Designing a nanobody against a rhodanese domain-containing protein

The target is a rhodanese domain-containing protein from Alphaproteobacteria, and the sequence used here may be a single domain of it. The binding site is a largely helical surface, bordered by strands and loops, that mixes aromatic and aliphatic side chains with a few polar and charged ones.

Target sequence: MDCVWLNSNLHNANVRIFDCSTFLNYTDDHPTKPYDVVSGFSEYKKAHIPNSAFLDLQNSFSKKGSAYSFTLPELTELAVAFQHEGVGNNCHVILYSRNGIQWATRFWWMLYVVGYKKVSILNGGFQEWLNLGLQQRLK

Starting nanobody (VHH) sequence: EVQLVESGGGLVQPGGSLRLSCAASGGTISNSFMGWFRQAPGKEREFVAAIDVEFGGTAYADSVKGRFTISADNSKNTAYLQMNSLKPEDTAVYYCAKARIDGGADWGQGTLVTVSS

Modelled complex:
């Protein structure tokens, strides 16, 4: 899905837009996996695509108590979490990220796993949105 | 576009084991989800297992938990599904899938698993 199409559909009631961003702060004291997970919510609050909401991967869409970051929760829990965010009713879900496509792709997979297939990823993410000078919601 | 080729399907008796392989080419699996799905005759394709190759997390359908194990080997660019304690209900064509960068999934051709006495 491209940014120009999405800009023309910002007010389409059948479109749901989500910021999927997560940030990792890597450390040098463990060469394989030491990192801190930082929610993208503070960046979302500063600026985001109009009518988009935020999906918090670690805090809302990951299995609690896992030894691994970002472990998938039970599938019924995952489906309920998406329903709580307004996913359903044949809406076309648009996913974007600000710091790498892999965060949007991860949510795409999670939706696919629970059987929700009306999902697209925004080409170029938030950076391309900004590069094209498209409108944004501030604070 | 990533090409996925499944192998390892076959005929096995109830209680037996099989290991499926999904070899990828045209792209790496190291930064993506890999998954297994299955389709029995007259049924829709259903989720079986997924692995986050980058971070190691896994998920399983309730019907296969404790019996099936998904894994990945980055050096061979291959995902695996170890299937133990097989039941007749596990009979299906098994498809490997990889999430695409732009949305959607790349699918393999499928490999048939038949569990029958």
């Amino acid at each position: 899905m491209d940014c120009v199409w999405l800009n023309s559909n910002l007010h389409n009631a059948n479109v749901r837009i989500f910021d999927c961003s997560t940030f990792l702060n890597y450390t040098d004291d463990h060469p394989t996996k030491p990192y801190d997970v930082v929610s993208g919510f503070s960046e979302y609050k500063k600026a985001h695509i109009p009518n988009s909401a935020f999906l918090d991967l670690q805090n809302s869409f990951s299995k609690k108590g896992s030894a691994y970051s970002f472990t998938l929760p039970e599938l019924t829990e995952l489906a309920v979490a998406f329903q709580h965010e307004g996913v359903g009713n044949n809406c076309h879900v648009i996913l974007y990220s600000r710091n790498g496509i892999q965060w949007a792709t991860r949510f795409w997979w999670m939706l696919y796993v629970v059987g929700y297939k009306k999902v697209s990823i925004l080409n170029g993410g938030f950076q391309e949105w900004l590069n094209l000078g498209l409108q944004q919601r501030l604070k | 576009e990533v090409q996925l080729v499944e192998s390892g399907g076959g005929l096995v008796q109830p209680g037996g084991s099989l290991r499926l392989s999904c070899a990828a080419s045209g792209g790496t699996i190291s930064n993506s989800f890999m998954g297994w799905f299955r389709q029995a005759p007259g049924k829709e394709r259903e989720f079986v297992a997924a692995i986050d190759v980058e971070f190691g997390g896994t998920a399983y359908a309730d019907s296969v938990k404790g019996r099936f194990t998904i894994s990945a080997d980055n050096s061979k660019n291959t995902a695996y599904l170890q299937m133990n304690s097989l039941k007749p209900e596990d009979t299906a064509v098994y498809y490997c899938a990889k999430a695409r960068i732009d949305g959607g999934a790349d699918w393999g051709q499928g490999t048939l698993v038949t569990v029958s006495s």

All structures and binding outcomes here come from a prediction model, and none is measured in an experiment. Residues are numbered sequentially along each chain, not by an antibody scheme.

At the start, all three binding loops of the nanobody reach the target. Phe33 in CDR1 lies against target Arg106 and Trp109. In CDR2, Asp52 pairs with target Arg106, and Phe55 sits among mostly aromatic side chains. Ile101 in CDR3 meets target Thr105 and the target's own Ile101. From the framework, Phe37, Phe47 and Trp107 add hydrophobic contacts. Each design below is compared with the parent sequence, meaning the best one so far.

1. What happens when D52S replaces the aspartate in the binder's CDR2 with a small, neutral serine?

Prediction: Computed binding goes down. Asp52 forms a salt bridge with target Arg106, and with serine the model cannot place the nanobody reliably. Serine can form hydrogen bonds but has no charge to offer arginine, which probably explains the loss. The starting design remains the parent sequence.

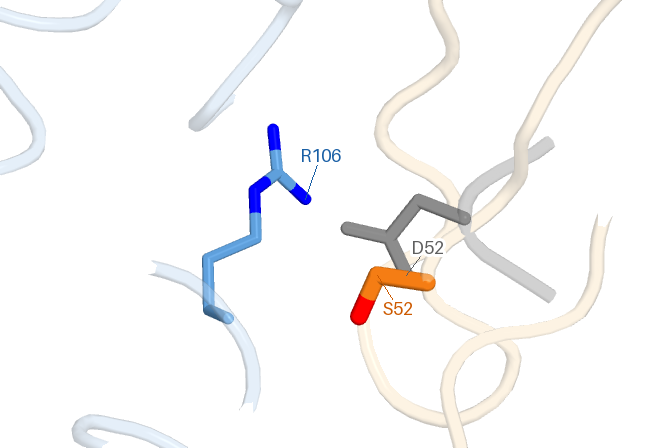
D52S beside target Arg106, with the old side chain in gray, the new one in orange and the target's residues in blue. Dashes in these pictures mark polar contacts in a single prediction; some don't hold up in repeat predictions, and the text doesn't count them.

2. How does the binder fare with I101L and D102A together in CDR3?

Prediction: The pair is predicted to improve binding greatly. Like the isoleucine before it, binder Leu101 rests on target Ile101 and makes a backbone hydrogen bond to Thr105. Ala102 keeps the aspartate's faint contact with target Ile101 and Ile121, though not with Asn123. Elsewhere, binder Phe33 gains target Thr105 and binder Ala50 gains Trp109, while binder Phe37 and Phe55 lose Trp109 and Trp103, respectively.

Removing a charge beside hydrophobic residues may help, as may leucine's shape, but the two effects cannot be separated here. Both substitutions enter the parent sequence.

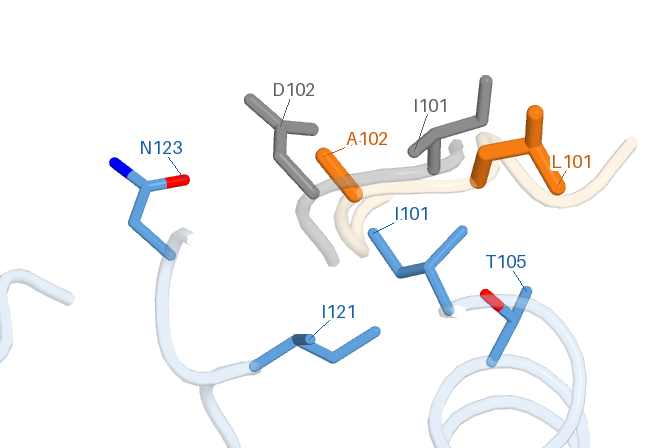
I101L and D102A with target Ile101, Thr105, Ile121 and Asn123.

3. What does G35L do by adding a hydrophobic side chain at the end of CDR1?

Prediction: This design is far less likely to bind, by the model. Binder Gly35 only grazes target Trp109, and the leucine version has no dependable bound arrangement. A light contact need not mean spare room: glycine may be what lets the bulky tryptophan come close. Gly35 stays.

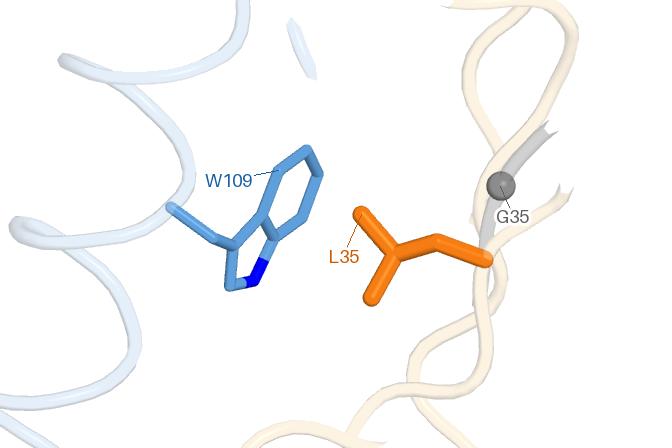
G35L next to target Trp109.

4. What follows when F55L trades an aromatic ring in CDR2 for an aliphatic side chain?

Prediction: The substitution is expected to reduce affinity sharply. Binder Phe55 nestles against target Tyr35, Phe70 and Arg106, whereas leucine leaves the model unsure of the complex. A flat ring suits both aromatic neighbors and arginine's planar charged group, so hydrophobicity alone seems insufficient. The parent sequence keeps Phe55.

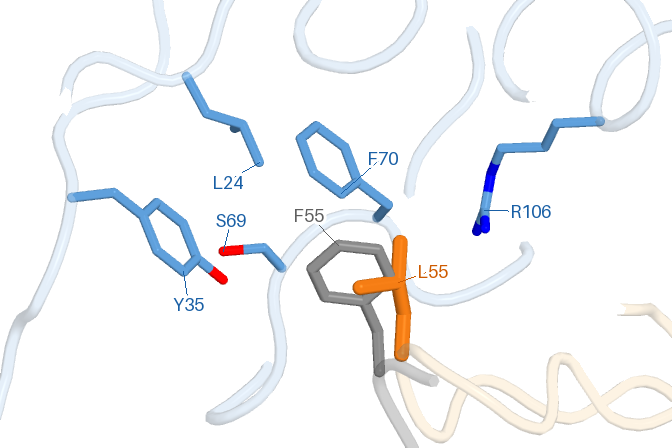
F55L among target Leu24, Tyr35, Ser69, Phe70 and Arg106.

5. How does A105V, a modest enlargement in CDR3, compare with the parent sequence?

Prediction: Computed binding goes up. Binder Ala105 scarcely reaches target Trp108, but valine presses against both Trp108 and Tyr112. Its extra methyl groups plausibly cover aromatic surface that alanine leaves exposed. A105V is carried forward.

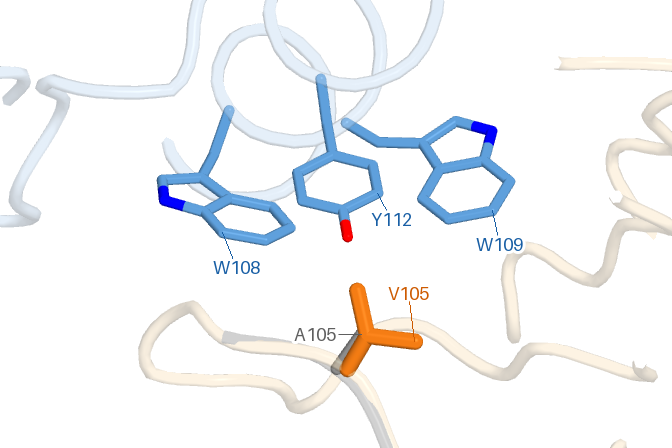
A105V with target Trp108, Trp109 and Tyr112.

6. What is the effect of T58S in CDR2 combined with L101I, a return to the original CDR3 residue?

Prediction: Computed binding is essentially unchanged. Threonine and serine at binder position 58 both skim target Thr71. In this comparison, binder Leu101 contacts target Ile101 and Gln102. Isoleucine keeps those contacts and the backbone hydrogen bond to Thr105, and also leans on that threonine.

Either isomer seems acceptable, which hints that D102A matters in design 2, although the accompanying T58S prevents a clean test. Neither substitution is kept.

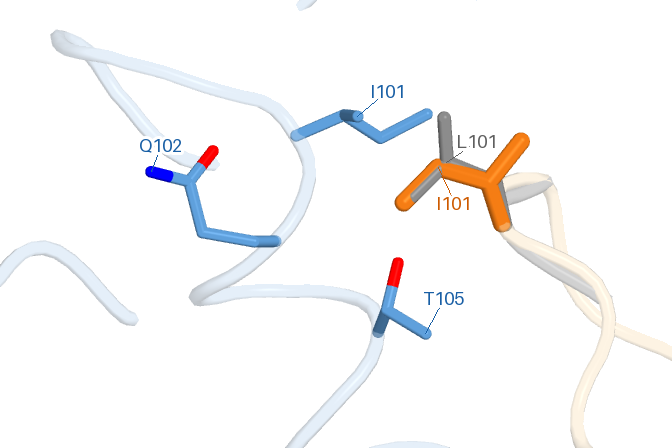
L101I with target Ile101, Gln102 and Thr105.

7. What happens when F33L exchanges the phenylalanine in CDR1 for leucine?

Prediction: The design is superior by the score. Binder Leu33 touches the same target residues as phenylalanine: Thr105, Arg106 and Trp109. Binder Glu54 now forms a salt bridge with Arg106, while binder Ala50 loses its contact with Trp109. The smaller side chain may preserve the packing while letting the arginine reach another acidic partner. F33L joins the parent sequence.

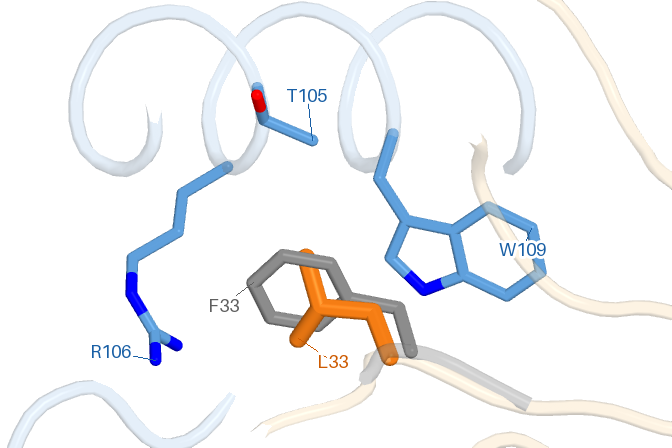
F33L against target Thr105, Arg106 and Trp109.

8. Does G57E, which adds an acidic side chain to CDR2, change the picture?

Prediction: It is predicted to impair binding severely. Binder Gly57 lies just within reach of Tyr68 and Thr71 in a target loop, and with glutamate no convincing complex emerges. There may be too little room for a long, charged side chain, or CDR2 may need a backbone shape that glycine adopts easily. Gly57 is retained.

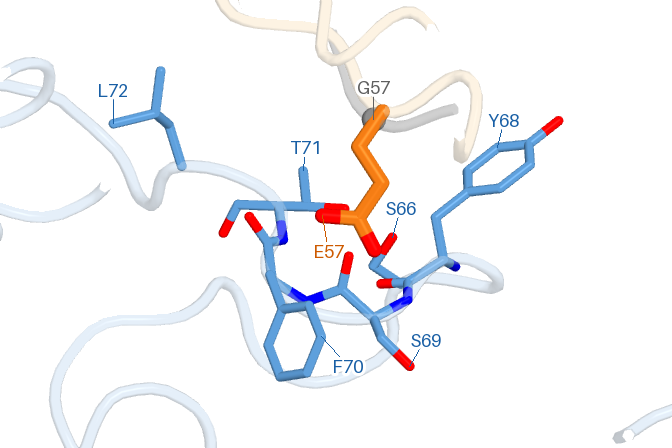
G57E, overlaid on the parent sequence's pose, with target Ser66, Tyr68, Ser69, Phe70, Thr71 and Leu72.

9. What comes of A102G, which removes a methyl group from CDR3?

Prediction: The design is about level with the parent sequence by the score. Glycine, like alanine, makes only marginal contact with target Ile101 and Ile121, and binder Leu101 picks up target Gln102. The methyl group appears to contribute little. Ala102 stays.

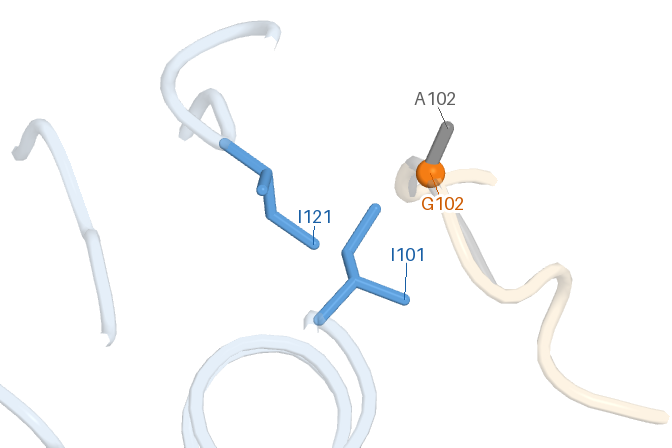
A102G near target Ile101 and Ile121.

10. How does the interface respond to A99K, which puts a long, positive side chain in CDR3?

Prediction: Computed binding goes down steeply. Binder Ala99 sits against target Trp109. Lysine keeps that contact, reaches Thr105 and Arg106, and forms a hydrogen bond to Thr105. Binder Leu101 and Val105 also gain target Gln102 and Trp109, respectively.

However, binder Leu33 loses Thr105, and Arg106 loses both its salt bridge with binder Glu54 and its packing with Phe55. A positive charge beside the arginine may disturb more than the new contacts repay. The substitution is dropped.

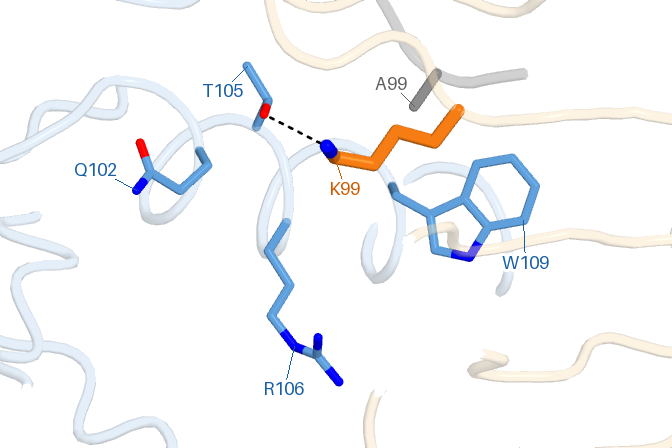
A99K with target Gln102, Thr105, Arg106 and Trp109.

11. What does G103M do by placing a flexible, hydrophobic methionine in CDR3?

Prediction: The model finds this design much less likely to bind. Binder Gly103 brushes target Trp108 and Ile121, while methionine packs against both, along with Val119 and Ser120. Binder Leu101 gains target Gln102 as well. Yet binder Leu33 again parts from Thr105, and Glu54 and Phe55 lose their interactions with target Arg106. Fitting methionine in may shift the nanobody away from more valuable contacts. Gly103 remains.

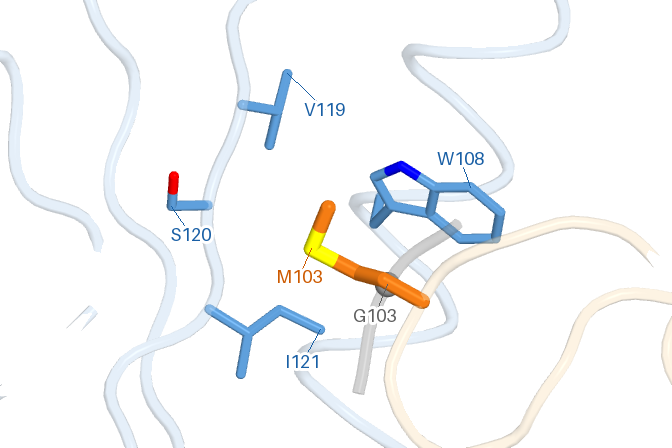
G103M with target Trp108, Val119, Ser120 and Ile121.

12. What is the result of D52Q, which puts a longer, neutral amide in CDR2?

Prediction: A large reduction in affinity is expected. The salt bridge from binder Asp52 to target Arg106 is no longer possible, and the model settles on no trustworthy placement. Serine and glutamine differ in size but are both uncharged, which points to a need for negative charge here, even with Glu54 nearby. Asp52 is kept.

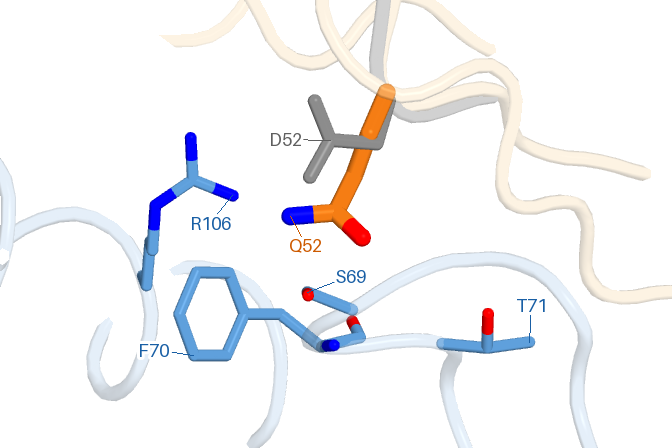
D52Q, overlaid on the parent sequence's pose, with target Ser69, Phe70, Thr71 and Arg106.

13. How does F55V, with its short, branched side chain, perform in CDR2?

Prediction: It is far inferior by the score. In this parent sequence, binder Phe55 fits against target Leu24, Tyr35, Phe70 and Arg106, whereas valine makes only glancing contact with Tyr35, Tyr68 and Ser69. Binder Leu33 also loses Thr105, and the Glu54 salt bridge disappears. Together with F55L, this suggests that the site needs the ring's reach and flat face. Phe55 stays.

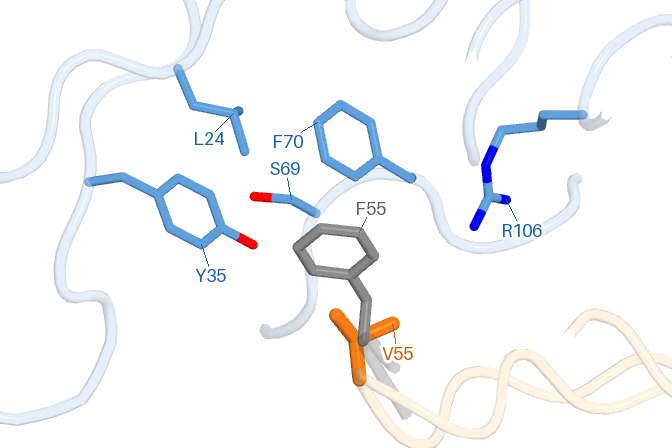
F55V among target Leu24, Tyr35, Ser69, Phe70 and Arg106.

14. What happens with G57S in CDR2 and L101V in CDR3 together?

Prediction: The pair is predicted to impair binding greatly. Binder Ser57 rests on target Thr71, which glycine only grazes. Val101 preserves the contact with target Ile101 and the backbone hydrogen bond to Thr105, and binder Ala50 regains Trp109. These contacts do not explain the decline. A need for glycine at position 57 would agree with G57E, but the shorter valine could also be responsible. Neither is carried forward.

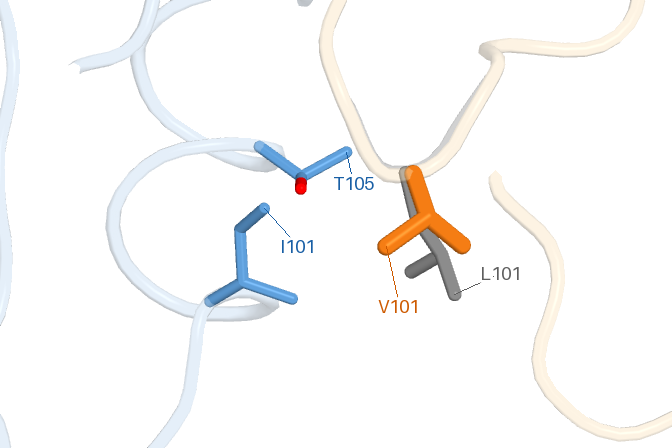
L101V with target Ile101 and Thr105.

15. What do M34Y in CDR1 and R100S in CDR3 do in combination?

Prediction: Computed binding goes down by a wide margin. Before and after, binder position 34 hardly meets target Trp109, and position 100 hardly meets Thr105. The losses lie elsewhere: binder Leu33 leaves Thr105, and Glu54 and Phe55 disengage from target Arg106. One or both original residues may support the shape of the loops, but their roles cannot be told apart. The parent sequence stands.

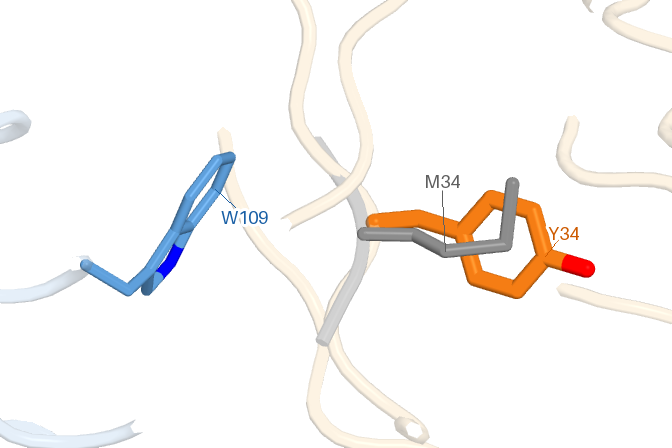
M34Y near target Trp109.

16. How does the design fare when L33A shortens a CDR1 side chain and G104S adds one in CDR3?

Prediction: It is much less likely to bind, by the model, which gives no reliable bound structure. In the parent sequence, binder Leu33 lies across target Thr105, Arg106 and Trp109, and Gly104 lightly touches Trp108. Alanine may leave a gap, serine may crowd or reshape CDR3, or both may happen. Both substitutions are set aside.

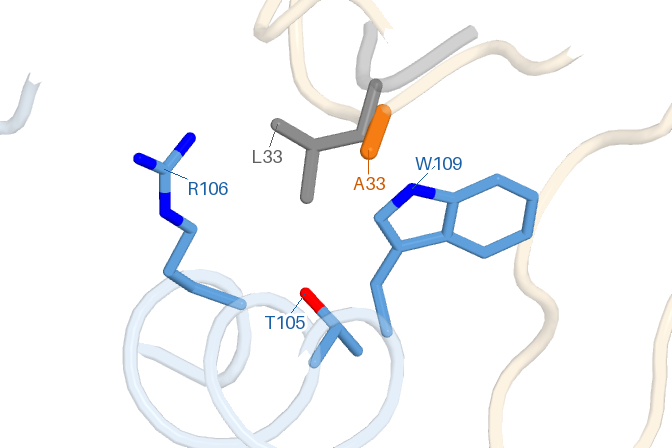
L33A with target Thr105, Arg106 and Trp109.

17. What follows from A59L, a larger hydrophobic residue in CDR2?

Prediction: The substitution is expected to reduce affinity. Binder Ala59 contacts target Leu72, and leucine extends this to Glu74 and Leu75, while binder Ala50 regains Trp109. The added contacts do not account for the result, although pressing a nonpolar group against charged Glu74 could carry a cost. Ala59 is retained.

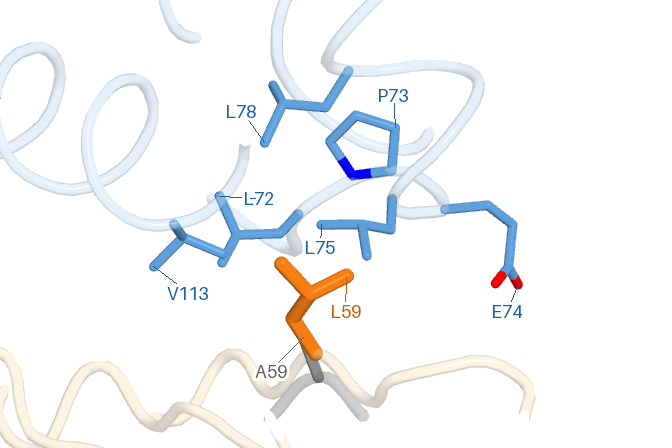
A59L with target Leu72, Pro73, Glu74, Leu75, Leu78 and Val113.

The best design overall is design 7, which carries F33L, I101L, D102A and A105V. Its predicted binding is far better than that of the starting nanobody, and the model is confident in its interface.

Final sequence: EVQLVESGGGLVQPGGSLRLSCAASGGTISNSLMGWFRQAPGKEREFVAAIDVEFGGTAYADSVKGRFTISADNSKNTAYLQMNSLKPEDTAVYYCAKARLAGGVDWGQGTLVTVSS

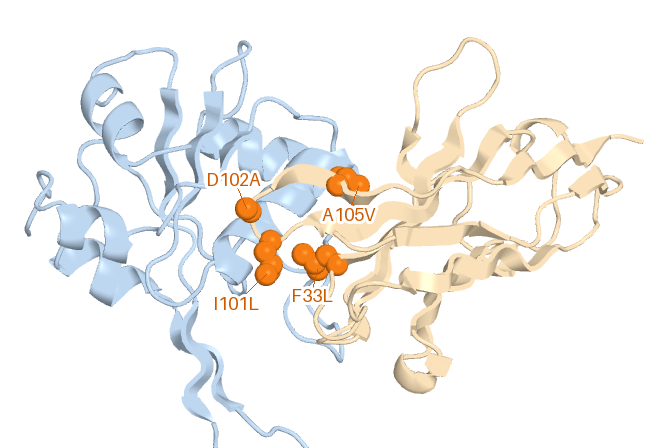
The whole final complex, with the target in pale blue, the binder in pale orange and the side chains that differ from the start as orange spheres.

What does this target want from a binder? The predictions favor surrounding target Arg106 with negative charge and close packing. Binder Asp52 and Glu54 supply the salt bridges, the aromatic Phe55 links the arginine to target Leu24, Tyr35 and Phe70, and leucine suits binder position 33 better than phenylalanine.

Along the target's helical surface, they favor hydrophobic side chains of modest size: binder Ala99 on Trp109, Val105 on Trp108 and Tyr112, and leucine or probably isoleucine at position 101, whose backbone bonds to Thr105. A small, neutral residue suits binder position 102. The framework contacts, untested by substitution, place Phe37 and Trp107 on target Tyr112 and Phe47 on target Leu75 and Val113. Binder Lys65 pairs with target Glu74, which also lies near the like-charged binder Asp62.

The predictions argue against neutralizing binder position 52, removing the ring at 55, placing lysine at 99 or leucine at 59, and putting large side chains in place of the glycines at 35, 57 and 103. Added contacts alone do not ensure better computed binding, especially when they come at the expense of those around target Arg106.